Student: The target is a helix-turn-helix transcriptional regulator from Pseudomonas, with the sequence: MTRNASMVLGQRIRTLRKGLGLTQAQLAESLDYEPMTISRFERGEYSPGFDALHQLAKALNVSLVSLLEAEATEALDADELRHQLCDIIYEIEDPKILMGMLKAVRKVRKDG

The starting minibinder is: PSAEEIFYATIVREAKSARQLIAIMIILVLLAKDLPGVTFSKKDRKKIAKYVGKAKAKPNDMKNAEKNLKKVMKILGRAEREAAAQ

Modelled complex:
Amino acid sequence: MTRNASMVLGQRIRTLRKGLGLTQAQLAESLDYEPMTISRFERGEYSPGFDALHQLAKALNVSLVSLLEAEATEALDADELRHQLCDIIYEIEDPKILMGMLKAVRKVRKDG
Amino acid sequence: PSAEEIFYATIVREAKSARQLIAIMIILVLLAKDLPGVTFSKKDRKKIAKYVGKAKAKPNDMKNAEKNLKKVMKILGRAEREAAAQ
């Protein structure tokens, strides 16, 4: 089961916006975006960039960490994280780099 | 200061633990895959994996998490700026 991180962030934005009693158009206006841009963020069609995330947090009256952390607790299960990390790891061919990563992972498990 | 530098400073100021920074780092990587026009080279994907791994290796070390988060964010910010220049 995979759940797109952008979809979970989008649902968080929608929930916060509705909690403030704002329409998509009103939120878009305050951020100098088109309403369709807000709609696309909320549907998870694509992700906001760094500046957009910053402005969204301010407009939605939450900290940046809080905006993103709710995403972490709701969207990202171990299977999804494992899958995406595996994709990254399989791009690596240098055994010295892989060995370094293996040692680091083992240390994290022991300390954690 | 660039958007990613301001973002980084904000996250570091707001975060209460290394584990929170590591979670945020992973979330940002996942979100970056859906940024319009952004692609990551094989080299950038390798660096991201390395920095994430280094951060997770010391899950309670705040300074280590901050350092690796900064490195990941530089890659993400460059990719975002390059896509915007298209």
């Amino acid at each position: 089961m995979t759940r797109n991180a952008s979809m979970v962030l989008g649902q968080r934005i929608r929930t916060l916006r509705k909690g403030l009693g704002l329409t998509q158009a009103q939120l878009a206006e305050s951020l100098d975006y088109e309403p369709m841009t807000i709609s696309r963020f909320e549907r998870g069609e694509y992700s906001p960039g760094f500046d957009a995330l910053h402005q969204l947090a301010k407009a939605l009256n939450v900290s940046l960490v809080s905006l993103l952390e709710a995403e972490a607790t709701e969207a990202l299960d171990a299977d999804e994280l494992r899958h995406q990390l595996c994709d990254i790891i399989y791009e690596i061919e240098d055994p010295k780099i892989l060995m370094g990563m293996l040692k680091a992972v083992r240390k994290v498990r022991k300390d954690g | 200061p660039s958007a990613e530098e301001i973002f980084y400073a904000t996250i570091v100021r707001e975060a209460k633990s290394a584990r929170q920074l590591i979670a945020i780092m992973i979330i940002l990587v996942l979100l970056a895959k859906d940024l319009p026009g952004v692609t990551f080279s094989k080299k950038d994907r390798k660096k991201i994996a390395k920095y994430v791994g280094k951060a997770k290796a010391k899950p309670n070390d705040m300074k280590n998490a901050e350092k690796n988060l900064k490195k990941v964010m530089k890659i993400l910010g460059r990719a975002e700026r390059e896509a915007a220049a298209q």

Tutor: Every structure and outcome here is a computed prediction, not a laboratory measurement.

Student: Does Asp34Asn, in the binder's second helix, undermine what the starting design already does well?

Tutor: No, it is predicted to build on it, and Asn34 is carried forward. Both residues hydrogen-bond to target Ser6 and pair backbone to backbone with target Ser47. Asparagine adds a hydrogen bond to the backbone of target Gly44. Its amide can donate hydrogen bonds, unlike a charged aspartate, which probably suits this target loop.

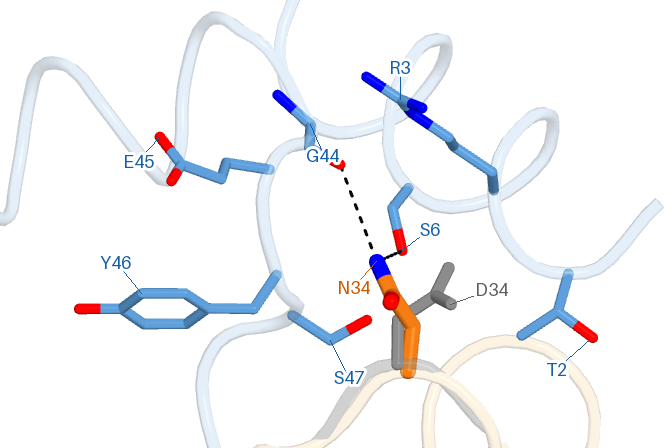
Asp34Asn, with the old side chain in gray, the new one in orange, and target residues including Ser6, Gly44 and Ser47 in blue. Throughout, dashed lines are the polar contacts of just the one model drawn; some don't hold up in repeat predictions, and the text doesn't count them.

Student: Should Ala23Arg/Leu35Gln go into affinity maturation?

Tutor: Yes, the pair boosts predicted binding, and both stay. In the binder's second helix, Ala23 has no lasting partner, whereas arginine reaches target Glu69 to form a salt bridge. In the following loop, Gln35 rests against target Ser47 as leucine does. The salt bridge is a tempting explanation, but this candidate cannot separate the mutations.

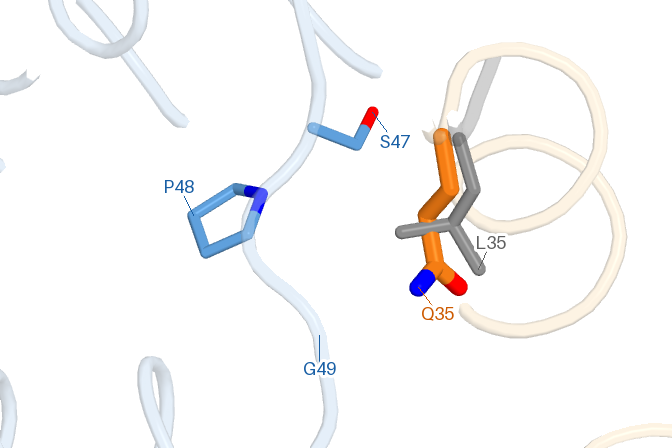
Leu35Gln beside target Ser47, Pro48 and Gly49.

Student: Does Arg23Ser improve complementarity at the interface?

Tutor: No, predicted binding is about unchanged, so Arg23 remains. Serine replaces the salt bridge to target Glu69 with a hydrogen bond, suggesting that a positive charge is not essential here.

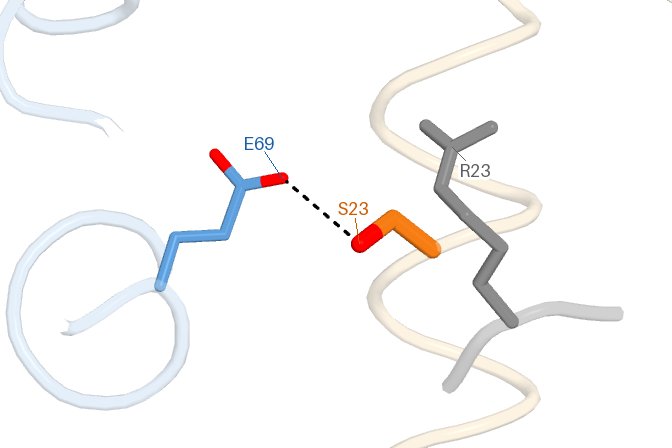
Arg23Ser near target Glu69.

Student: Weaker or stronger: the binder with Ile11Trp, in its first helix?

Tutor: Weaker, by prediction. Isoleucine sits against target Leu64, while tryptophan only grazes that residue and neighboring Val65. Binder Ile27 also loses touch with target Leu68. Although contacts appear elsewhere, the bulky ring seems to fit this hydrophobic patch poorly.

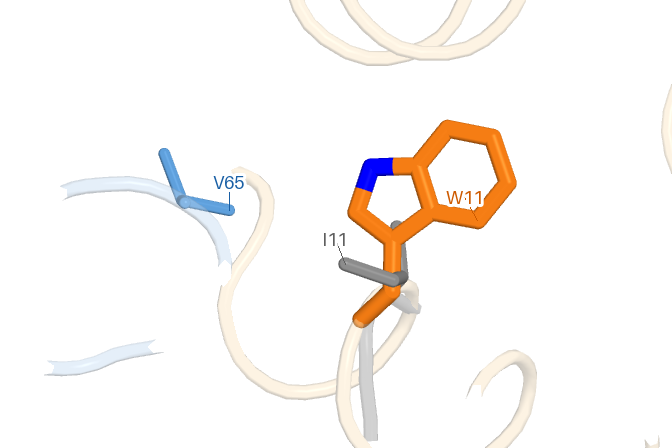
Ile11Trp near target Val65, with the old binder overlaid on the new pose.

Student: Does Phe7Trp, in the same helix, undermine the best design so far?

Tutor: Yes, it is expected to weaken binding. Phenylalanine nestles among target Phe50, Leu53, Leu64 and Leu68. Tryptophan keeps target Phe50 but trades the leucines for the more polar Asp51 and His54, and binder Glu4 loses its contact with that phenylalanine. The smaller ring probably settles more readily into the hydrophobic cluster.

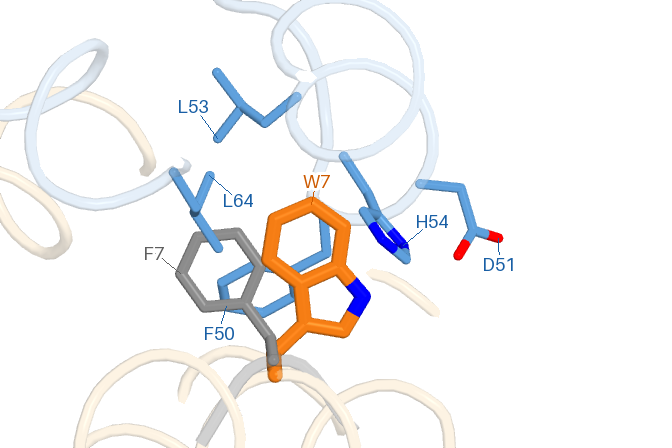
Phe7Trp among target Phe50, Asp51, Leu53, His54 and Leu64, with the old binder overlaid on the new pose.

Student: Is Leu30Ile, in the second helix, worth taking into affinity maturation?

Tutor: It is optional, as modelled binding seems unaffected. Both isomers lean on target Ala5, so the position of the branch appears to matter little. The binder keeps Leu30.

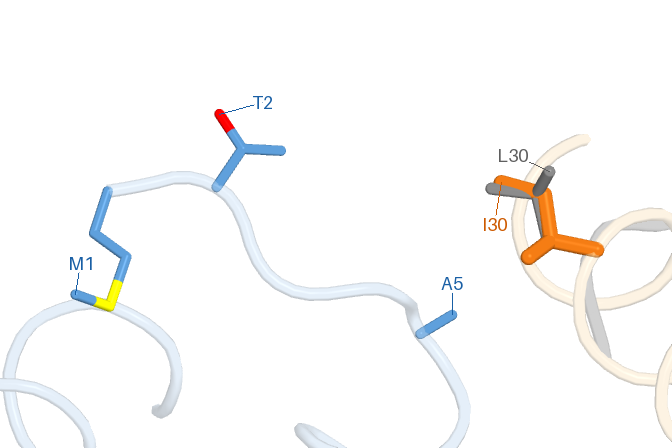
Leu30Ile beside target Met1, Thr2 and Ala5.

Student: Does Ile24Arg/Ile27Leu make the second helix a better match for the target?

Tutor: No, predicted binding becomes far worse. Binder position 27 touches target Leu68 either way, but position 24 exchanges hydrophobic contact with target Val65 for a salt bridge to target Glu69. Meanwhile, binder Ile11 parts from target Leu64, and binder Glu14 loses its hydrogen bond to that residue's backbone. A charge entering a nonpolar patch is a plausible cause, though neither mutation is tested alone.

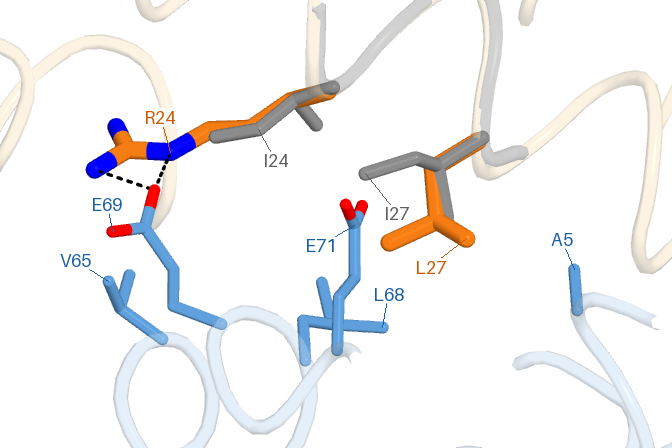
Ile24Arg/Ile27Leu near target Val65, Leu68 and Glu69, with the old binder overlaid on the new pose.

Student: Is the binder weaker or stronger with Phe7Trp/Glu14Ile, both in the first helix?

Tutor: Far weaker, according to the prediction. This time tryptophan retains the hydrophobic partners of binder Phe7 and adds a hydrogen bond to the backbone of target Phe50. Binder Glu14, however, hydrogen-bonds to the backbone of target Leu64 and Val65, whereas isoleucine merely touches the valine. Since Phe7Trp alone costs less, losing those bonds probably adds to the damage. Glutamate suits the start of a target helix, where backbone NH groups need partners.

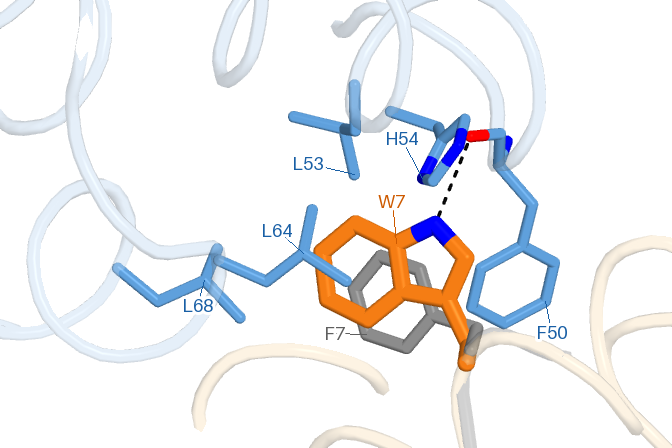
Phe7Trp among target Phe50, Leu53, Leu64 and Leu68, with the old binder overlaid on the new pose.

Student: Does Asn34Met undercut what the best design so far does well?

Tutor: Yes, computed binding worsens. The backbone pairing with target Ser47 survives, but methionine gives up asparagine's hydrogen bonds to target Ser6 and the backbone of target Gly44 and Glu45. Simply lying against the serine appears to be a poor substitute.

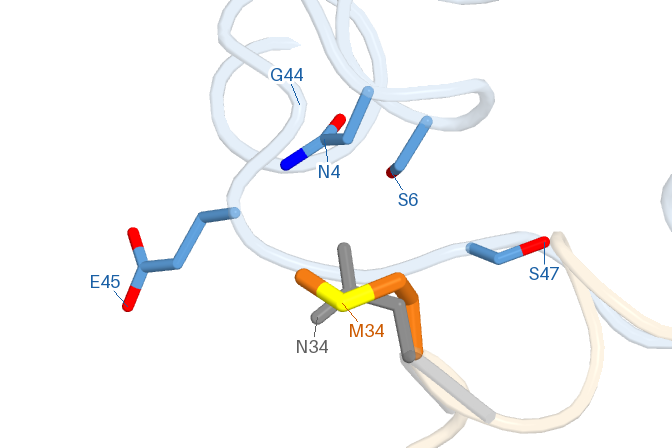
Asn34Met near target Ser6, Gly44, Glu45 and Ser47, with the old binder overlaid on the new pose.

Student: Should Leu30Gln go into affinity maturation?

Tutor: Yes, it is predicted to strengthen binding, and it joins the best design so far. Glutamine touches target Ala5 just as leucine does, so the local contacts do not explain the gain. Elsewhere, binder Arg23 picks up a salt bridge to target Glu80, which may contribute.

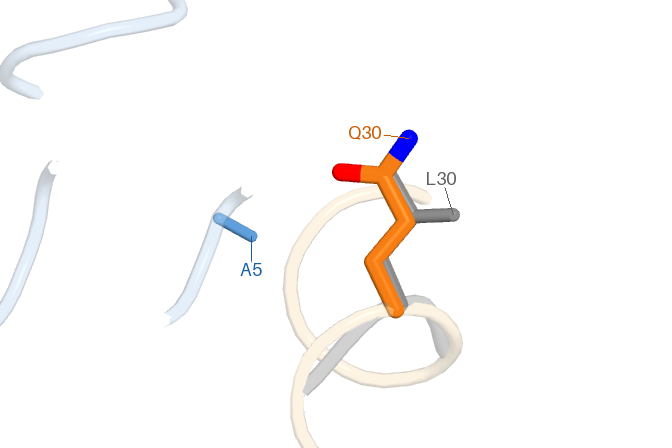
Leu30Gln beside target Ala5, with the old binder overlaid on the new pose.

Student: Does Glu4Trp/Arg23Ser improve the fit to the target?

Tutor: No, expected binding is about the same, and neither is adopted. In the binder's first helix, Trp4 lies against target Phe50 as glutamate does. Binder Ser23 only brushes target Glu69, giving up arginine's salt bridges to target Glu69 and Glu80 and its contact with target Leu76. Those bridges look dispensable, unless the tryptophan offsets their loss.

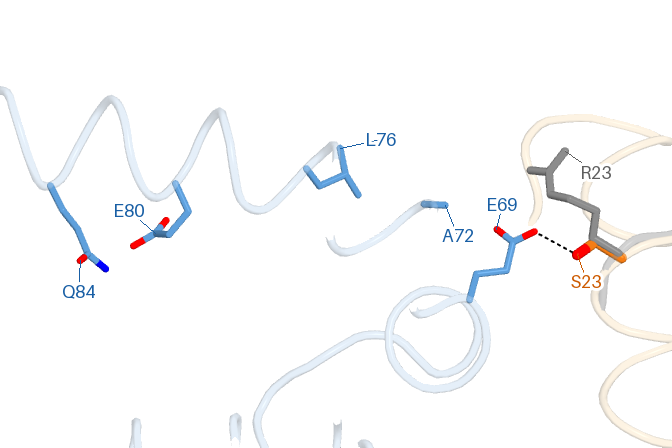
Arg23Ser near target Glu69, Leu76 and Glu80.

Student: Weaker or stronger with Gln20Phe, in the second helix?

Tutor: Much weaker in the prediction. Glutamine touches target Val65 and hydrogen-bonds to target Glu69. Phenylalanine reaches both but cannot make that bond. Binder Glu14 also loses its contact with target Ser63 and its hydrogen bond to the backbone of target Leu64, so the ring may unsettle the neighboring polar contacts too.

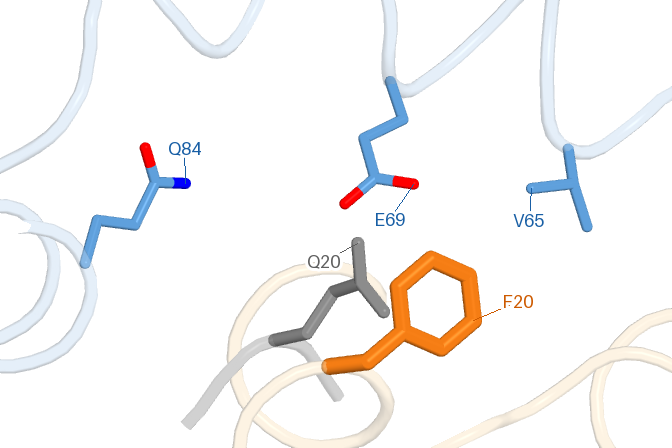
Gln20Phe near target Val65, Glu69 and Gln84.

Student: Does Ile27His undermine the best design so far?

Tutor: Yes, predicted binding drops. Isoleucine only skims target Leu68 and Glu69, while histidine presses against the leucine and hydrogen-bonds to its backbone. But binder Arg23 loses its bridge to target Glu80, and binder Gln30 leaves target Ala5. Whether those losses cause the drop is unclear; the cost of partly burying a polar ring is another possibility.

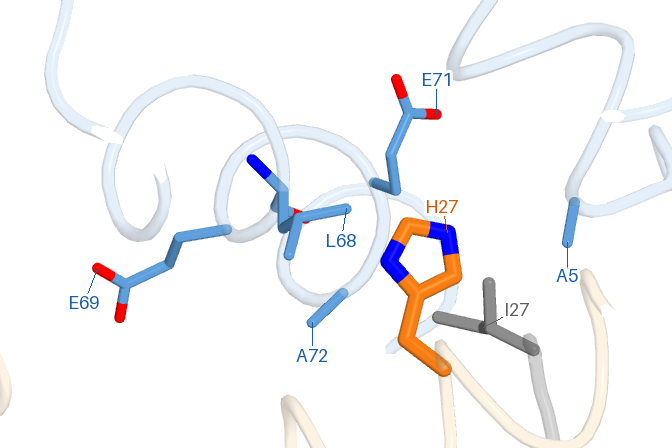
Ile27His near target Ala5, Leu68 and Glu69.

Student: Does Leu28Pro belong in affinity maturation?

Tutor: No, it seems to weaken modelled binding. Leucine reaches from the binder's second helix to target Phe50 and Leu68, while proline keeps only a glancing contact with the phenylalanine. Proline also lacks the backbone NH that a helix relies on, so both packing and helix geometry may suffer.

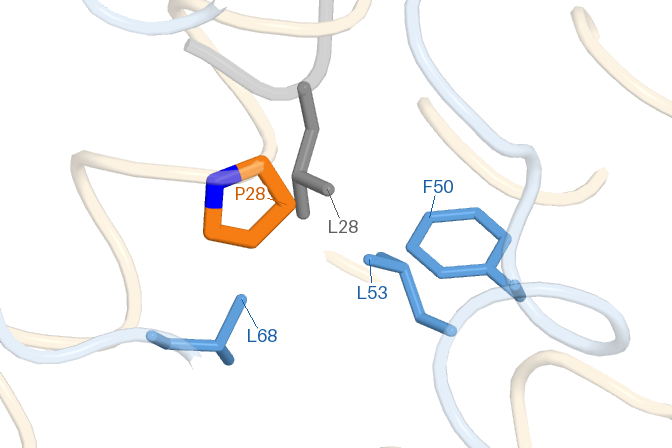
Leu28Pro beside target Phe50, Leu53 and Leu68.

Student: Does Glu4Asn/Arg23Leu improve complementarity?

Tutor: No, binding is predicted to worsen. Binder Asn4 still meets target Phe50. Binder Leu23 keeps the contact with target Leu76 but cannot form arginine's salt bridges, and binder Phe7 slips away from target Leu68. Since serine is tolerated at binder position 23, the trouble may be a nonpolar side chain near the target's glutamates, but Glu4Asn could also be responsible.

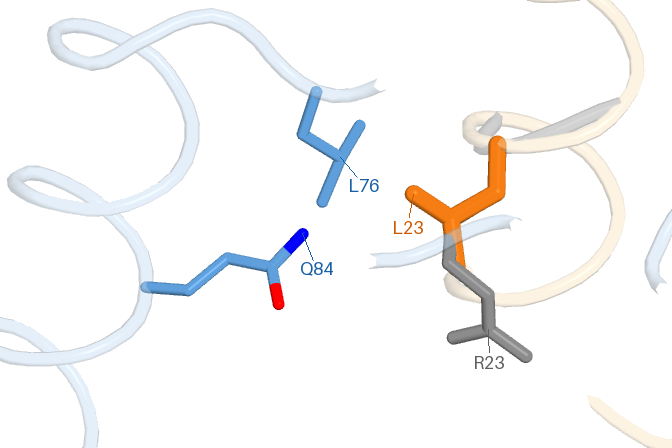
Arg23Leu near target Leu76 and Gln84, with the old binder overlaid on the new pose.

Student: Is the candidate with Ile11Leu weaker or stronger?

Tutor: Neither, as predicted, so the binder keeps Ile11. Leucine preserves the contact with target Leu64, although binder Thr10 loses touch with target His54. Set beside the tryptophan result, this suggests that a medium aliphatic side chain suits the position.

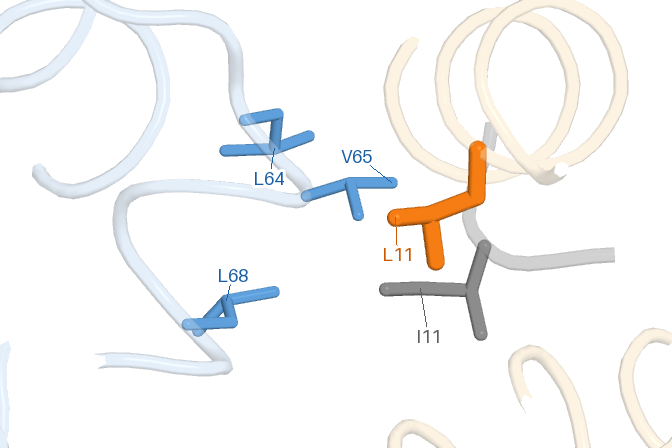
Ile11Leu beside target Leu64, Val65 and Leu68.

Student: Does Ile27Phe undermine what the best design so far does well?

Tutor: No, it keeps pace in predicted binding, though it is not adopted. Where isoleucine makes only light contact, phenylalanine spreads across target Ala5, Val8, Leu9, Leu68 and Glu71. Binder Arg23 and Gln30 lose the same contacts as with histidine, so the broader hydrophobic packing may compensate here.

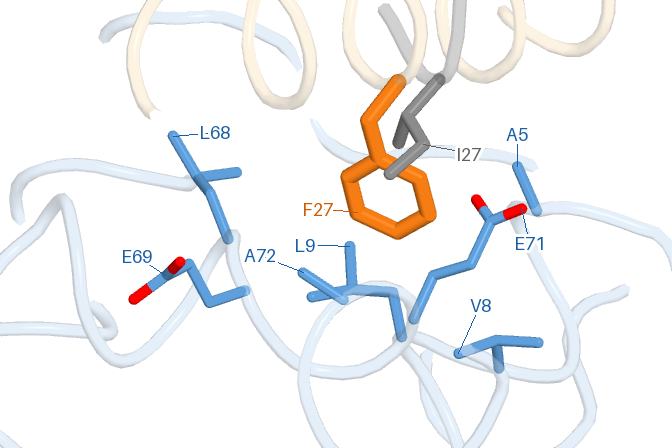
Ile27Phe among target Ala5, Val8, Leu9, Leu68 and Glu71.

Student: Which design is best overall?

Tutor: The one carrying Ala23Arg/Leu30Gln/Asp34Asn/Leu35Gln. It is predicted to bind far better than the start, with a confidently modelled interface. Its sequence is: PSAEEIFYATIVREAKSARQLIRIMIILVQLAKNQPGVTFSKKDRKKIAKYVGKAKAKPNDMKNAEKNLKKVMKILGRAEREAAAQ

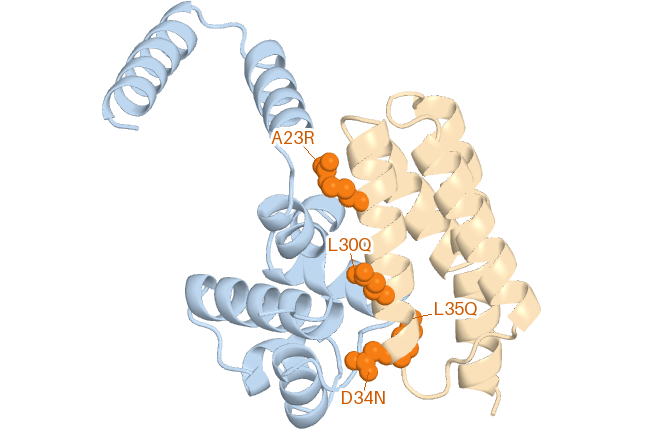
The whole final complex, with the target in pale blue, the binder in pale orange, and the side chains that differ from the start as orange spheres.

Student: What does this target want from a binder?

Tutor: The predictions favor a hydrophobic center bordered by well-placed hydrogen bonds. Binder Phe7, Ile11, Ile24 and Leu28 cover the patch formed by target Phe50, Leu53, Leu64 and Leu68, with phenylalanine preferred over tryptophan at 7 and either isoleucine or leucine serving at 11. Binder Leu31, Met73 and Leu76 add packing, though no candidate tests them.

Around that center, the favored binder residues are Glu14 for the backbone of target Leu64 and Val65, Gln20 for target Glu69, and Asn34 for target Ser6 and the loop around target Gly44. Glutamine is preferred at binder position 30, for uncertain reasons. There is more freedom at binder position 23, which accepts arginine or serine, and at 27, which accepts isoleucine or phenylalanine.

The predictions argue against tryptophan at binder positions 7 and 11, histidine at 27, proline at 28, and nonpolar replacements at 20 and 34. Isoleucine at 14, leucine at 23 and arginine at 24 also look unfavorable, though that evidence comes only from paired mutations.